User: The target is a WXG100 family type VII secretion target from Nocardia, possibly one domain of it: MSDEVGFSPEQLQAGIDRLNSLHTTLVDAASAIDRAHTDLQSTWTGPAATSMNDLWRREFDTLTPLFGQLEDMAAKLAAAKTALQQQDNDNSAAVTETAPAPTPEA

The starting design is a 72-residue minibinder: MSLAKELMKVLDKIESTSSRKKFVKELGEYVKEFEKDNPDYEKYAKEFLKLLAKLDAKDEIRKIRSLFKKIL

The predicted pose of the binder on its target:
Amino acid sequence: MSDEVGFSPEQLQAGIDRLNSLHTTLVDAASAIDRAHTDLQSTWTGPAATSMNDLWRREFDTLTPLFGQLEDMAAKLAAAKTALQQQDNDNSAAVTETAPAPTPEA
Amino acid sequence: MSLAKELMKVLDKIESTSSRKKFVKELGEYVKEFEKDNPDYEKYAKEFLKLLAKLDAKDEIRKIRSLFKKIL
């Protein structure tokens, strides 16, 4: 039963690490697909090739902003972790060091 | 507005772009069409589908949700 903030700093760091790993995996996979697709498109032409290209372009354009949002979330959580450790219940200086990254853009 | 809730929304968007099940199916159909006319490219087609599976990342997303559910 959670009676604290819900995370220890170590649990929070583990989550941050997994978020960064997810981000890297997704970016690397999408980039690898894009390169393979580009290579294929240099030799494959015709209506089927065009349709596949349109589908991939649409998916890639949809995913890329989400990768950015995931990176932003990891940065915000890292800032929150730093604030919690720094705070030790007496200081919430979350604004000073990480203001650019955790600025509420949304 | 908790960061965990904000994170869940981002994960929801990534997972719902996981019309990926549907996306992988549609690309699979194009890959079959491509392979029909281009047997030498079967390796590219298979690698493409393997990389698409990594984009799904469903197991890793589930682990992340589990870690952060306590904050919600």
């Amino acid at each position: 039963m959670s009676d604290e903030v819900g995370f220890s700093p170590e649990q929070l760091q583990a989550g941050i690490d997994r978020l960064n790993s997810l981000h890297t995996t997704l970016v690397d996979a999408a980039s690898a697909i894009d390169r393979a697709h580009t290579d294929l498109q240099s030799t494959w032409t015709g209506p089927a090739a065009t349709s596949m290209n349109d589908l991939w372009r649409r998916e890639f354009d949809t995913l890329t902003p989400l990768f950015g949002q995931l990176e932003d979330m990891a940065a915000k959580l890292a800032a929150a972790k730093t604030a919690l450790q720094q705070q030790d219940n007496d200081n919430s200086a979350a604004v000073t060091e990480t203001a650019p990254a955790p600025t509420p853009e949304a | 507005m908790s960061l965990a809730k904000e994170l869940m929304k981002v994960l929801d968007k990534i997972e719902s772009t996981s019309s990926r099940k549907k996306f992988v199916k549609e690309l699979g159909e194009y890959v079959k069409e491509f392979e029909k006319d281009n047997p030498d490219y079967e390796k590219y087609a298979k690698e493409f589908l393997k990389l698409l599976a990594k984009l799904d990342a469903k197991d890793e997303i589930r682990k992340i949700r589990s870690l952060f559910k306590k904050i919600l």

Where do they meet?

Advisor: The binder's four helices cover a long, mostly helical and hydrophobic surface, including target Leu19, Leu22, Ile33, Leu40, Met52, Leu66 and Met73. Charged target residues such as Arg18, Glu59 and Lys76 lie alongside. Every binding outcome here is computed from predicted structures, and nothing is measured.

User: Binder Ile14, in helix 1, rests against target Leu66 and Leu70. Do you estimate that Ile14Phe strengthens, weakens or preserves binding?

Advisor: Weakens, by this estimate. The variant cannot be placed confidently on the target, so its contacts are unknown. The rigid ring may be too bulky for the space. The starting design remains the parent sequence.

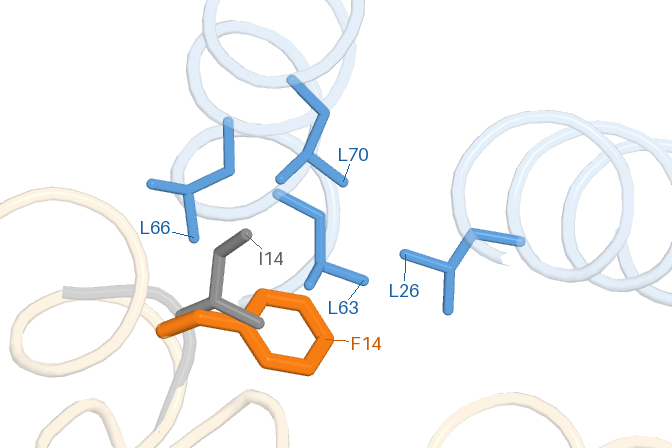
Ile14Phe near target Leu26, Leu63, Leu66 and Leu70, with the old side chain gray, the new one orange and target residues blue. These views use one predicted model apiece and draw its polar contacts as dashes; some don't hold up in repeat predictions, and the text doesn't count them.

User: Binder Leu27, in helix 2, touches target Met52. Comment on whether Leu27Ala favours or disfavours binding.

Advisor: It favours predicted binding and enters the parent sequence. Alanine still touches that methionine, while binder Arg20 gains a salt bridge to target Glu59, and binder Val31 and Phe34 reach target Trp44 and Thr43, respectively. A smaller side chain probably lets the helix settle closer.

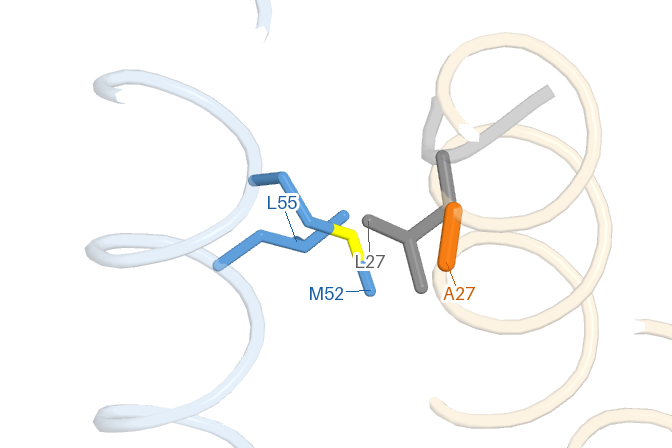
Leu27Ala beside target Met52 and Leu55.

User: Binder Tyr44, in helix 3, contacts target Ala36 and Leu40 and hydrogen-bonds to the Ala36 backbone. Does Tyr44Lys reduce affinity?

Advisor: No, it raises predicted affinity and is carried forward. Lysine trades those contacts for a salt bridge with target Asp39, and binder Tyr41 leaves target Leu40. A flexible, positive side chain may suit this acidic spot better than a ring.

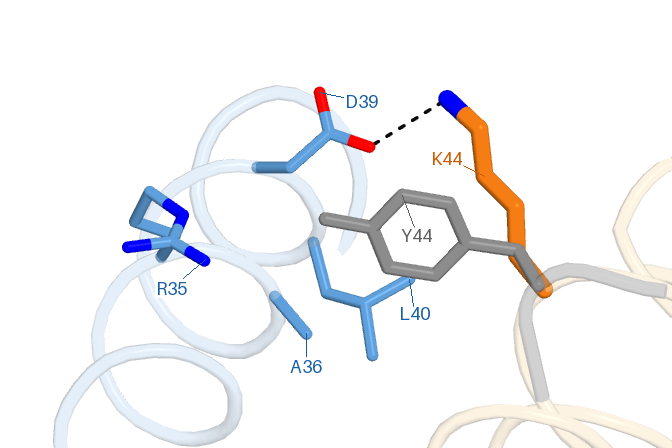
Tyr44Lys with target Arg35, Ala36, Asp39 and Leu40.

User: Binder Glu6, in helix 1, touches target Met73 and forms a salt bridge with target Lys76. Where does Glu6Met stand relative to the parent sequence?

Advisor: About level in the prediction, so it is not kept. The Met73 contact survives and the salt bridge goes, suggesting that this charge pair contributes little overall.

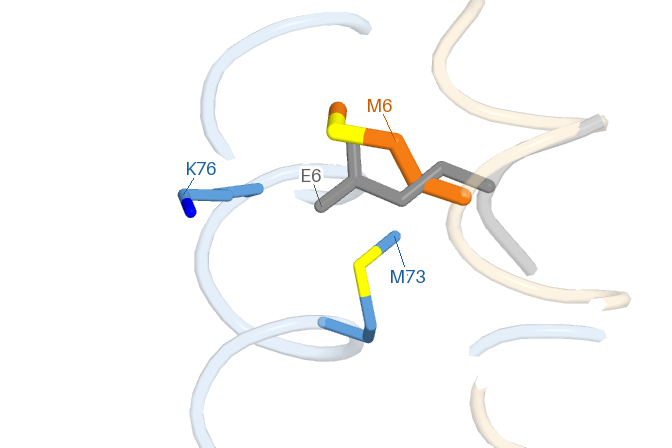
Glu6Met beside target Met73 and Lys76.

User: Binder Leu51, in helix 3, lies against target Ala32 and Ile33. Summarise the binding consequence of Leu51Ala.

Advisor: Essentially unaltered binding is predicted, and the parent sequence stays. Alanine reaches both partners, so the longer side chain seems dispensable. Among shifts elsewhere, binder Lys44 loses its salt bridge and gains contact with target Leu40.

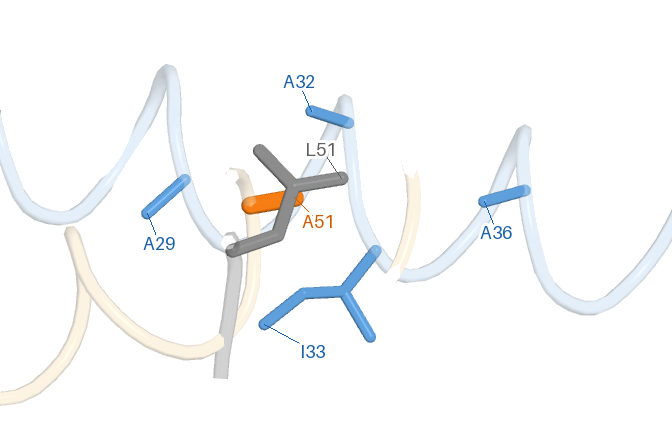
Leu51Ala near target Ala29, Ala32, Ile33 and Ala36.

User: Binder Ala57, in helix 4, only grazes target Leu22 and Leu26. What is your best estimate of how Ala57Val affects binding?

Advisor: It strengthens it, by this estimate, and joins the parent sequence. Valine packs against both leucines, probably filling a small hydrophobic gap. Other contacts rearrange, with binder Thr17 gaining target Thr62 and Leu63, and binder Glu60 leaving target Leu22.

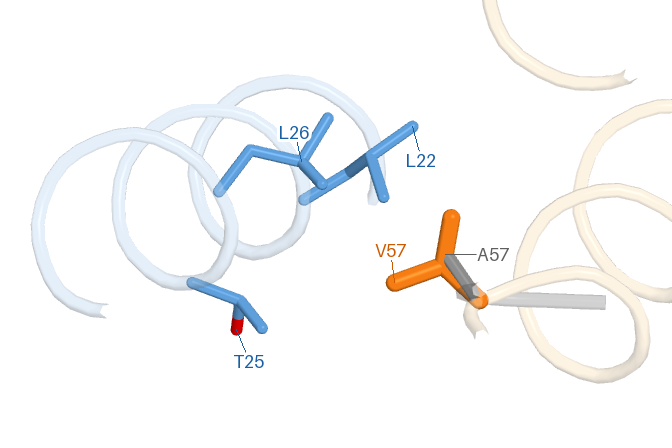
Ala57Val with target Leu22, Thr25 and Leu26.

User: Binder Glu42, in helix 3, has no consistent contact with the target. Does Glu42Val favour or disfavour binding?

Advisor: It does neither in the model and is not adopted. Valine finds no lasting partner either, presumably because the position lies outside the interface.

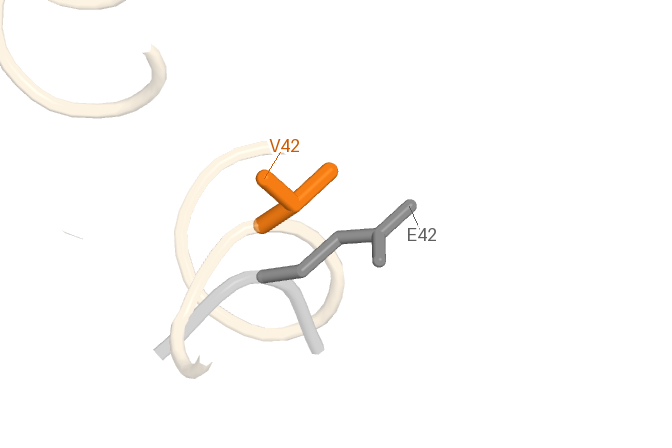
Glu42Val, with no target residue close enough to draw.

User: Binder Leu3, in helix 1, sits against target Met73, Lys76 and Leu77. Does Leu3Ala reduce affinity?

Advisor: Yes, it reduces predicted affinity, so leucine stays. Alanine merely brushes target Met73 and Lys76, and binder Ile71 loses target Gln11. A methyl group is probably too short to cover this patch.

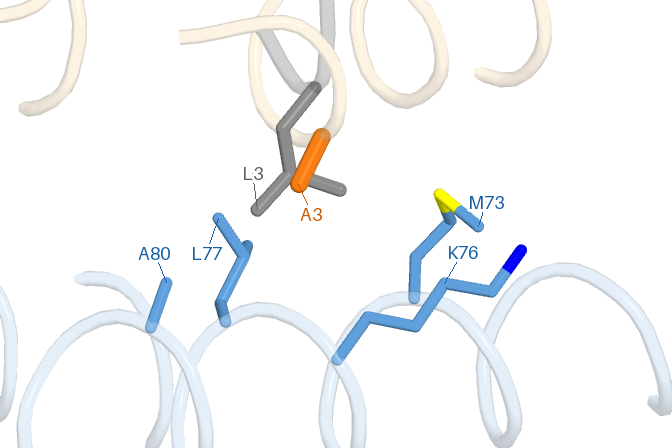
Leu3Ala near target Met73, Lys76, Leu77 and Ala80.

User: Binder Glu60, in helix 4, forms a salt bridge with target Arg18. Where does Glu60Tyr stand against the parent sequence?

Advisor: Far behind in predicted binding, and it is dropped. Tyrosine lies against target Leu22, Thr25 and Leu26, but the salt bridge disappears, as do distant contacts with target Leu40 and Ala48. The lost charge, a shift forced by the ring, or both may be responsible.

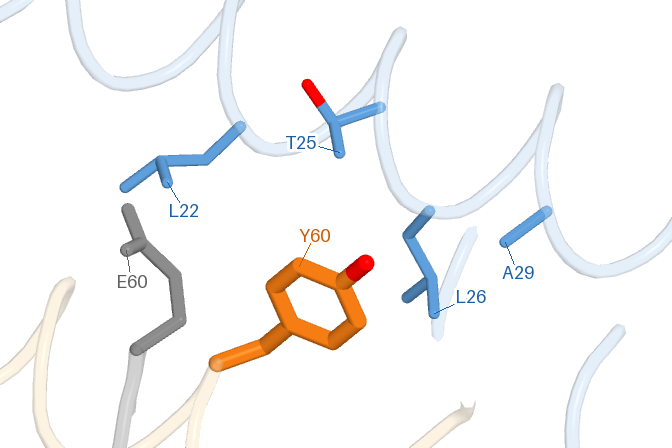
Glu60Tyr near target Leu22, Thr25, Leu26 and Ala29, with the old binder laid onto the new pose.

User: Binder Leu7, in helix 1, touches target Leu19 and Met73. Summarise what Leu7Val does to binding.

Advisor: Computed binding is about the same, and leucine is retained. Valine keeps target Met73 and exchanges Leu19 for Leu77. A few contacts elsewhere drop out, but one hydrophobic partner apparently can replace another here.

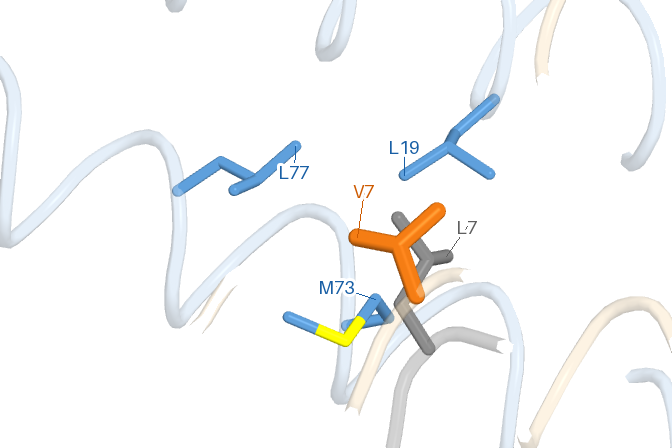
Leu7Val with target Leu19, Met73 and Leu77.

User: Binder Lys13, in helix 1, leans on target Leu66 and hydrogen-bonds to target Gln69. Would Lys13Met strengthen, weaken or preserve binding?

Advisor: Preserve it, by this estimate, leaving the parent sequence unchanged. Methionine holds the leucine contact without the hydrogen bond, which suggests that the bond adds little.

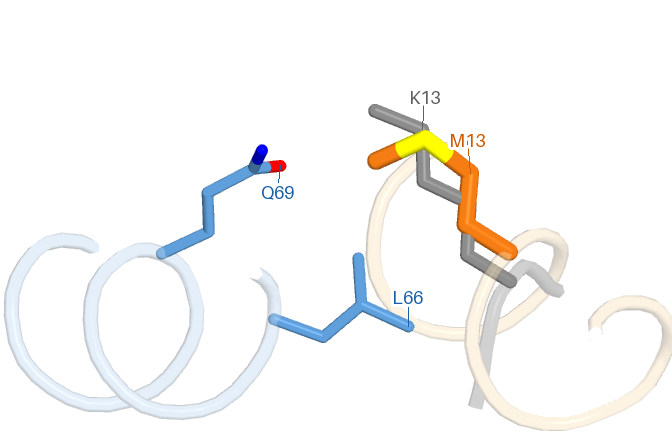
Lys13Met beside target Leu66 and Gln69.

User: Binder Val31, in helix 2, now just skims target Trp44 and Met52. Comment on whether Val31Leu favours binding.

Advisor: It has no clear predicted effect and is not kept. Leucine meets the tryptophan more fully, but the contacts do not explain why this brings no benefit.

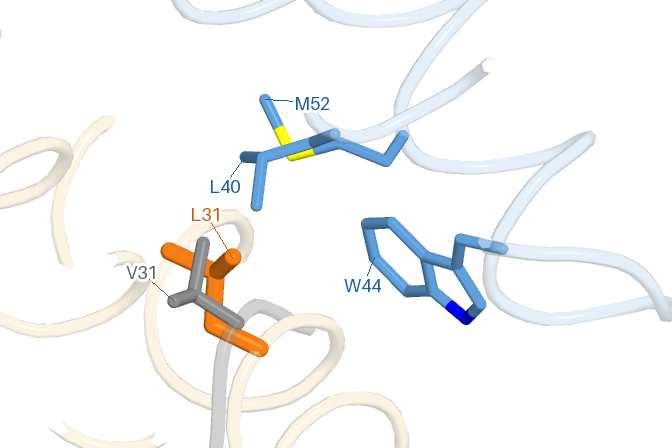
Val31Leu near target Leu40, Trp44 and Met52.

User: Binder Val57, in helix 4, contacts target Leu22 and Leu26. Does Val57Tyr reduce affinity?

Advisor: Yes, predicted affinity falls sharply, so valine stays. Tyrosine touches the same leucines, but binder Thr17 loses target Leu63 and binder Phe68 loses target Leu19. The likely reading is that alanine underfills this space, valine fits, and tyrosine disturbs the binder's seating.

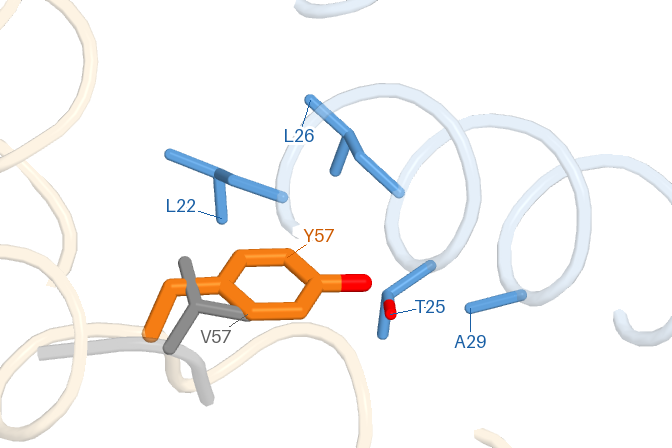
Val57Tyr with target Leu22, Thr25, Leu26 and Ala29.

User: Binder Leu52, in helix 3, rests on target Ile33. How does Leu52Val compare with the parent sequence?

Advisor: Roughly level, as modelled, and it is not carried forward. Valine maintains the contact, so a smaller hydrophobic side chain seems sufficient.

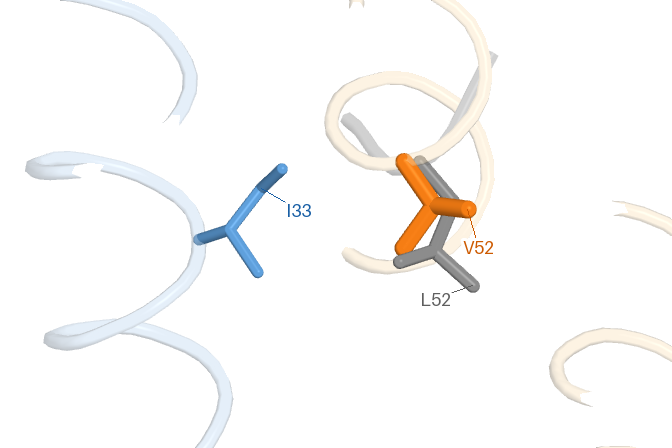
Leu52Val beside target Ile33.

User: Return to binder Leu3 in helix 1, against target Met73, Lys76 and Leu77. Summarise the binding consequence of Leu3Lys.

Advisor: Reduced binding is predicted, and the variant is set aside. Lysine touches target Leu77 and Ala80 but leaves Met73 and Lys76, whose charge may repel it. Together with Leu3Ala, this suggests a need for both bulk and nonpolar character.

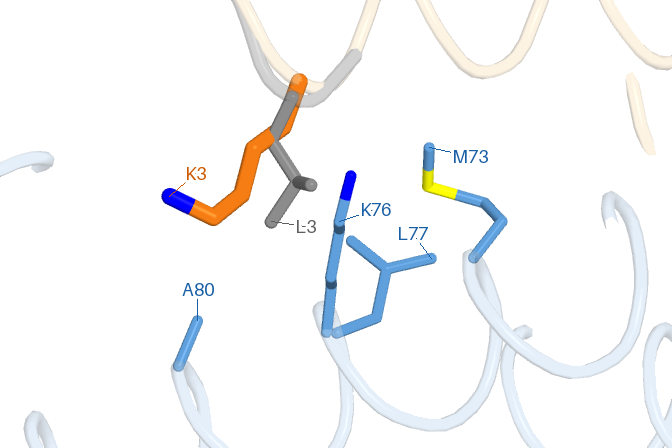
Leu3Lys near target Met73, Lys76, Leu77 and Ala80.

User: Binder Phe48, in helix 3, spans target Ile33, Ala36, His37, Leu40 and Met52. Does Phe48Met favour or disfavour binding?

Advisor: Neither, in the prediction, so phenylalanine remains. Methionine retains only target Ala36 and His37. Gains elsewhere may compensate, as binder Tyr41 touches target Leu40 and hydrogen-bonds to target Thr43.

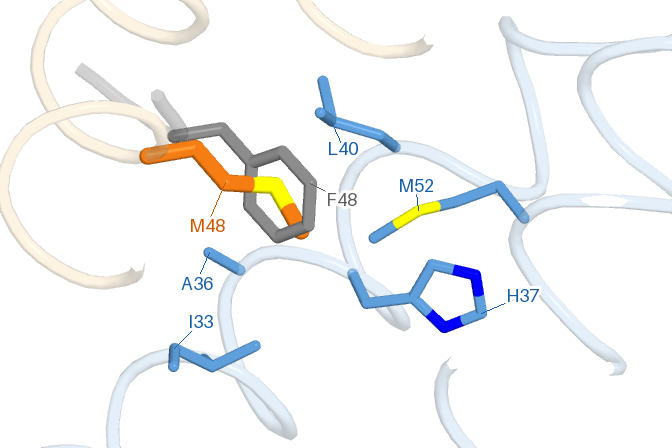
Phe48Met among target Ile33, Ala36, His37, Leu40 and Met52.

User: Binder Ile64, in helix 4, nestles against target Arg18, Leu19 and Leu22. Does Ile64Gln reduce affinity?

Advisor: Yes, it greatly reduces predicted affinity and is discarded. No reliable arrangement of the complex emerges, so new contacts cannot be described. Burying a polar amide against two leucines is plausibly costly.

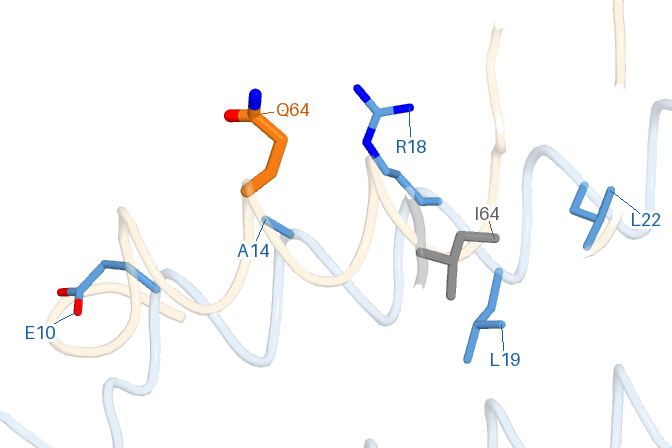
Ile64Gln laid onto the earlier design's pose, near target Arg18, Leu19 and Leu22.

User: Consider Glu6Gln, Phe23Arg and Leu67Tyr together. Binder Glu6 in helix 1 touches target Met73 and pairs with target Lys76. Binder Phe23 in helix 2 contacts target Leu55, Trp56 and Glu59, and binder Leu67 in helix 4 contacts target Ala14 and Gly15. Where does this variant stand?

Advisor: Ahead of the parent sequence in predicted binding, so all three substitutions are kept. Gln6 retains target Met73 and hydrogen-bonds to target Lys76. Arg23 replaces the ring's packing with a salt bridge to target Glu59. Tyr67 keeps both partners and adds a hydrogen bond to the backbone of target Gln11. Binder Leu52 also gains target Trp56. The new polar pairings may help, but no substitution can be credited individually.

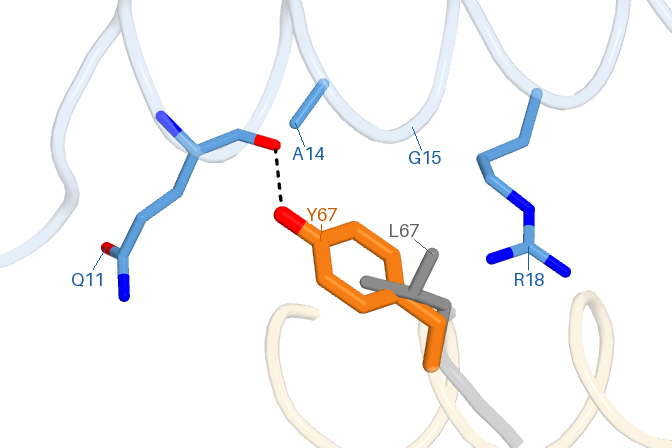
Leu67Tyr with target Gln11, Ala14, Gly15 and Arg18.

User: Binder Leu52, in helix 3, now touches target Ile33 and Trp56. Summarise the binding consequence of Leu52Glu.

Advisor: Greatly reduced binding is predicted, and leucine stays. Glutamate hardly reaches target Ile33 and loses Trp56, while binder Arg20 loses its salt bridge. Since valine is tolerated here in an earlier parent sequence, the likely problem is a charge in hydrophobic surroundings.

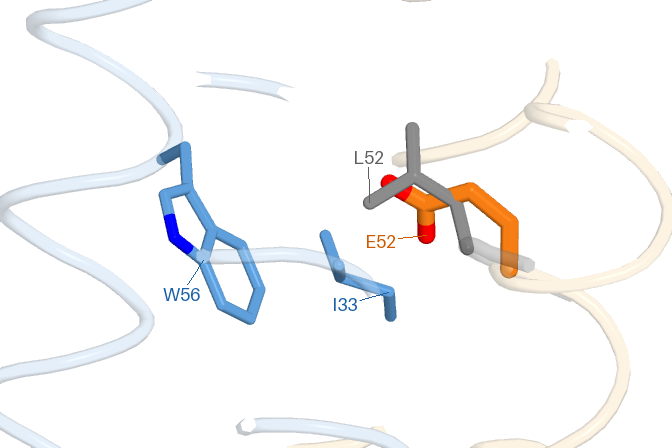
Leu52Glu beside target Ile33 and Trp56.

User: Which design is best overall?

Advisor: The one carrying Glu6Gln, Phe23Arg, Leu27Ala, Tyr44Lys, Ala57Val and Leu67Tyr. It has a confidently modelled interface and is predicted to bind far better than the start. Its sequence is: MSLAKQLMKVLDKIESTSSRKKRVKEAGEYVKEFEKDNPDYEKKAKEFLKLLAKLDVKDEIRKIRSYFKKIL

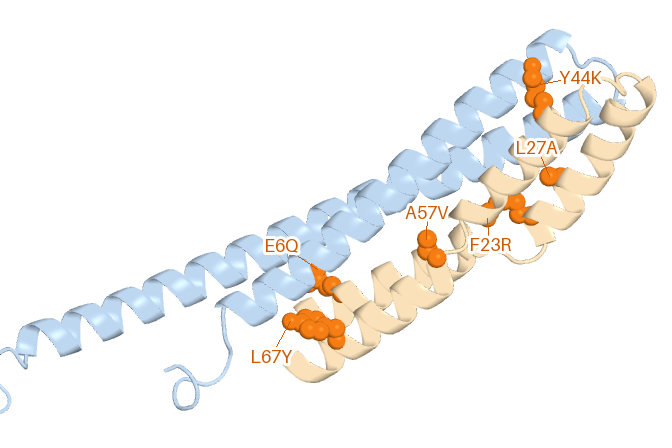
The final complex, with the target pale blue, the binder pale orange and side chains that differ from the start as orange spheres.

User: What does this target want from a binder?

Advisor: The predictions favour hydrophobic side chains sized to their sites. Binder Leu3 near target Lys76, Ile14 on target Leu66 and Leu70, leucine or valine at 52 on target Ile33, and Ile64 on target Leu19 and Leu22 appear to carry the interface. Alanine is preferred to leucine at binder position 27, and valine to either alanine or tyrosine at 57.

Around that core, they favour binder Lys44 facing target Asp39 and, as a group, Gln6, Arg23 and Tyr67 facing target Lys76, Glu59 and the Gln11 backbone. Binder positions 7, 13, 31, 42, 48 and 51 each tolerate the one substitution tried.

They argue against putting phenylalanine at binder position 14, tyrosine at 57 or 60, alanine or lysine at 3, glutamate at 52, or glutamine at 64.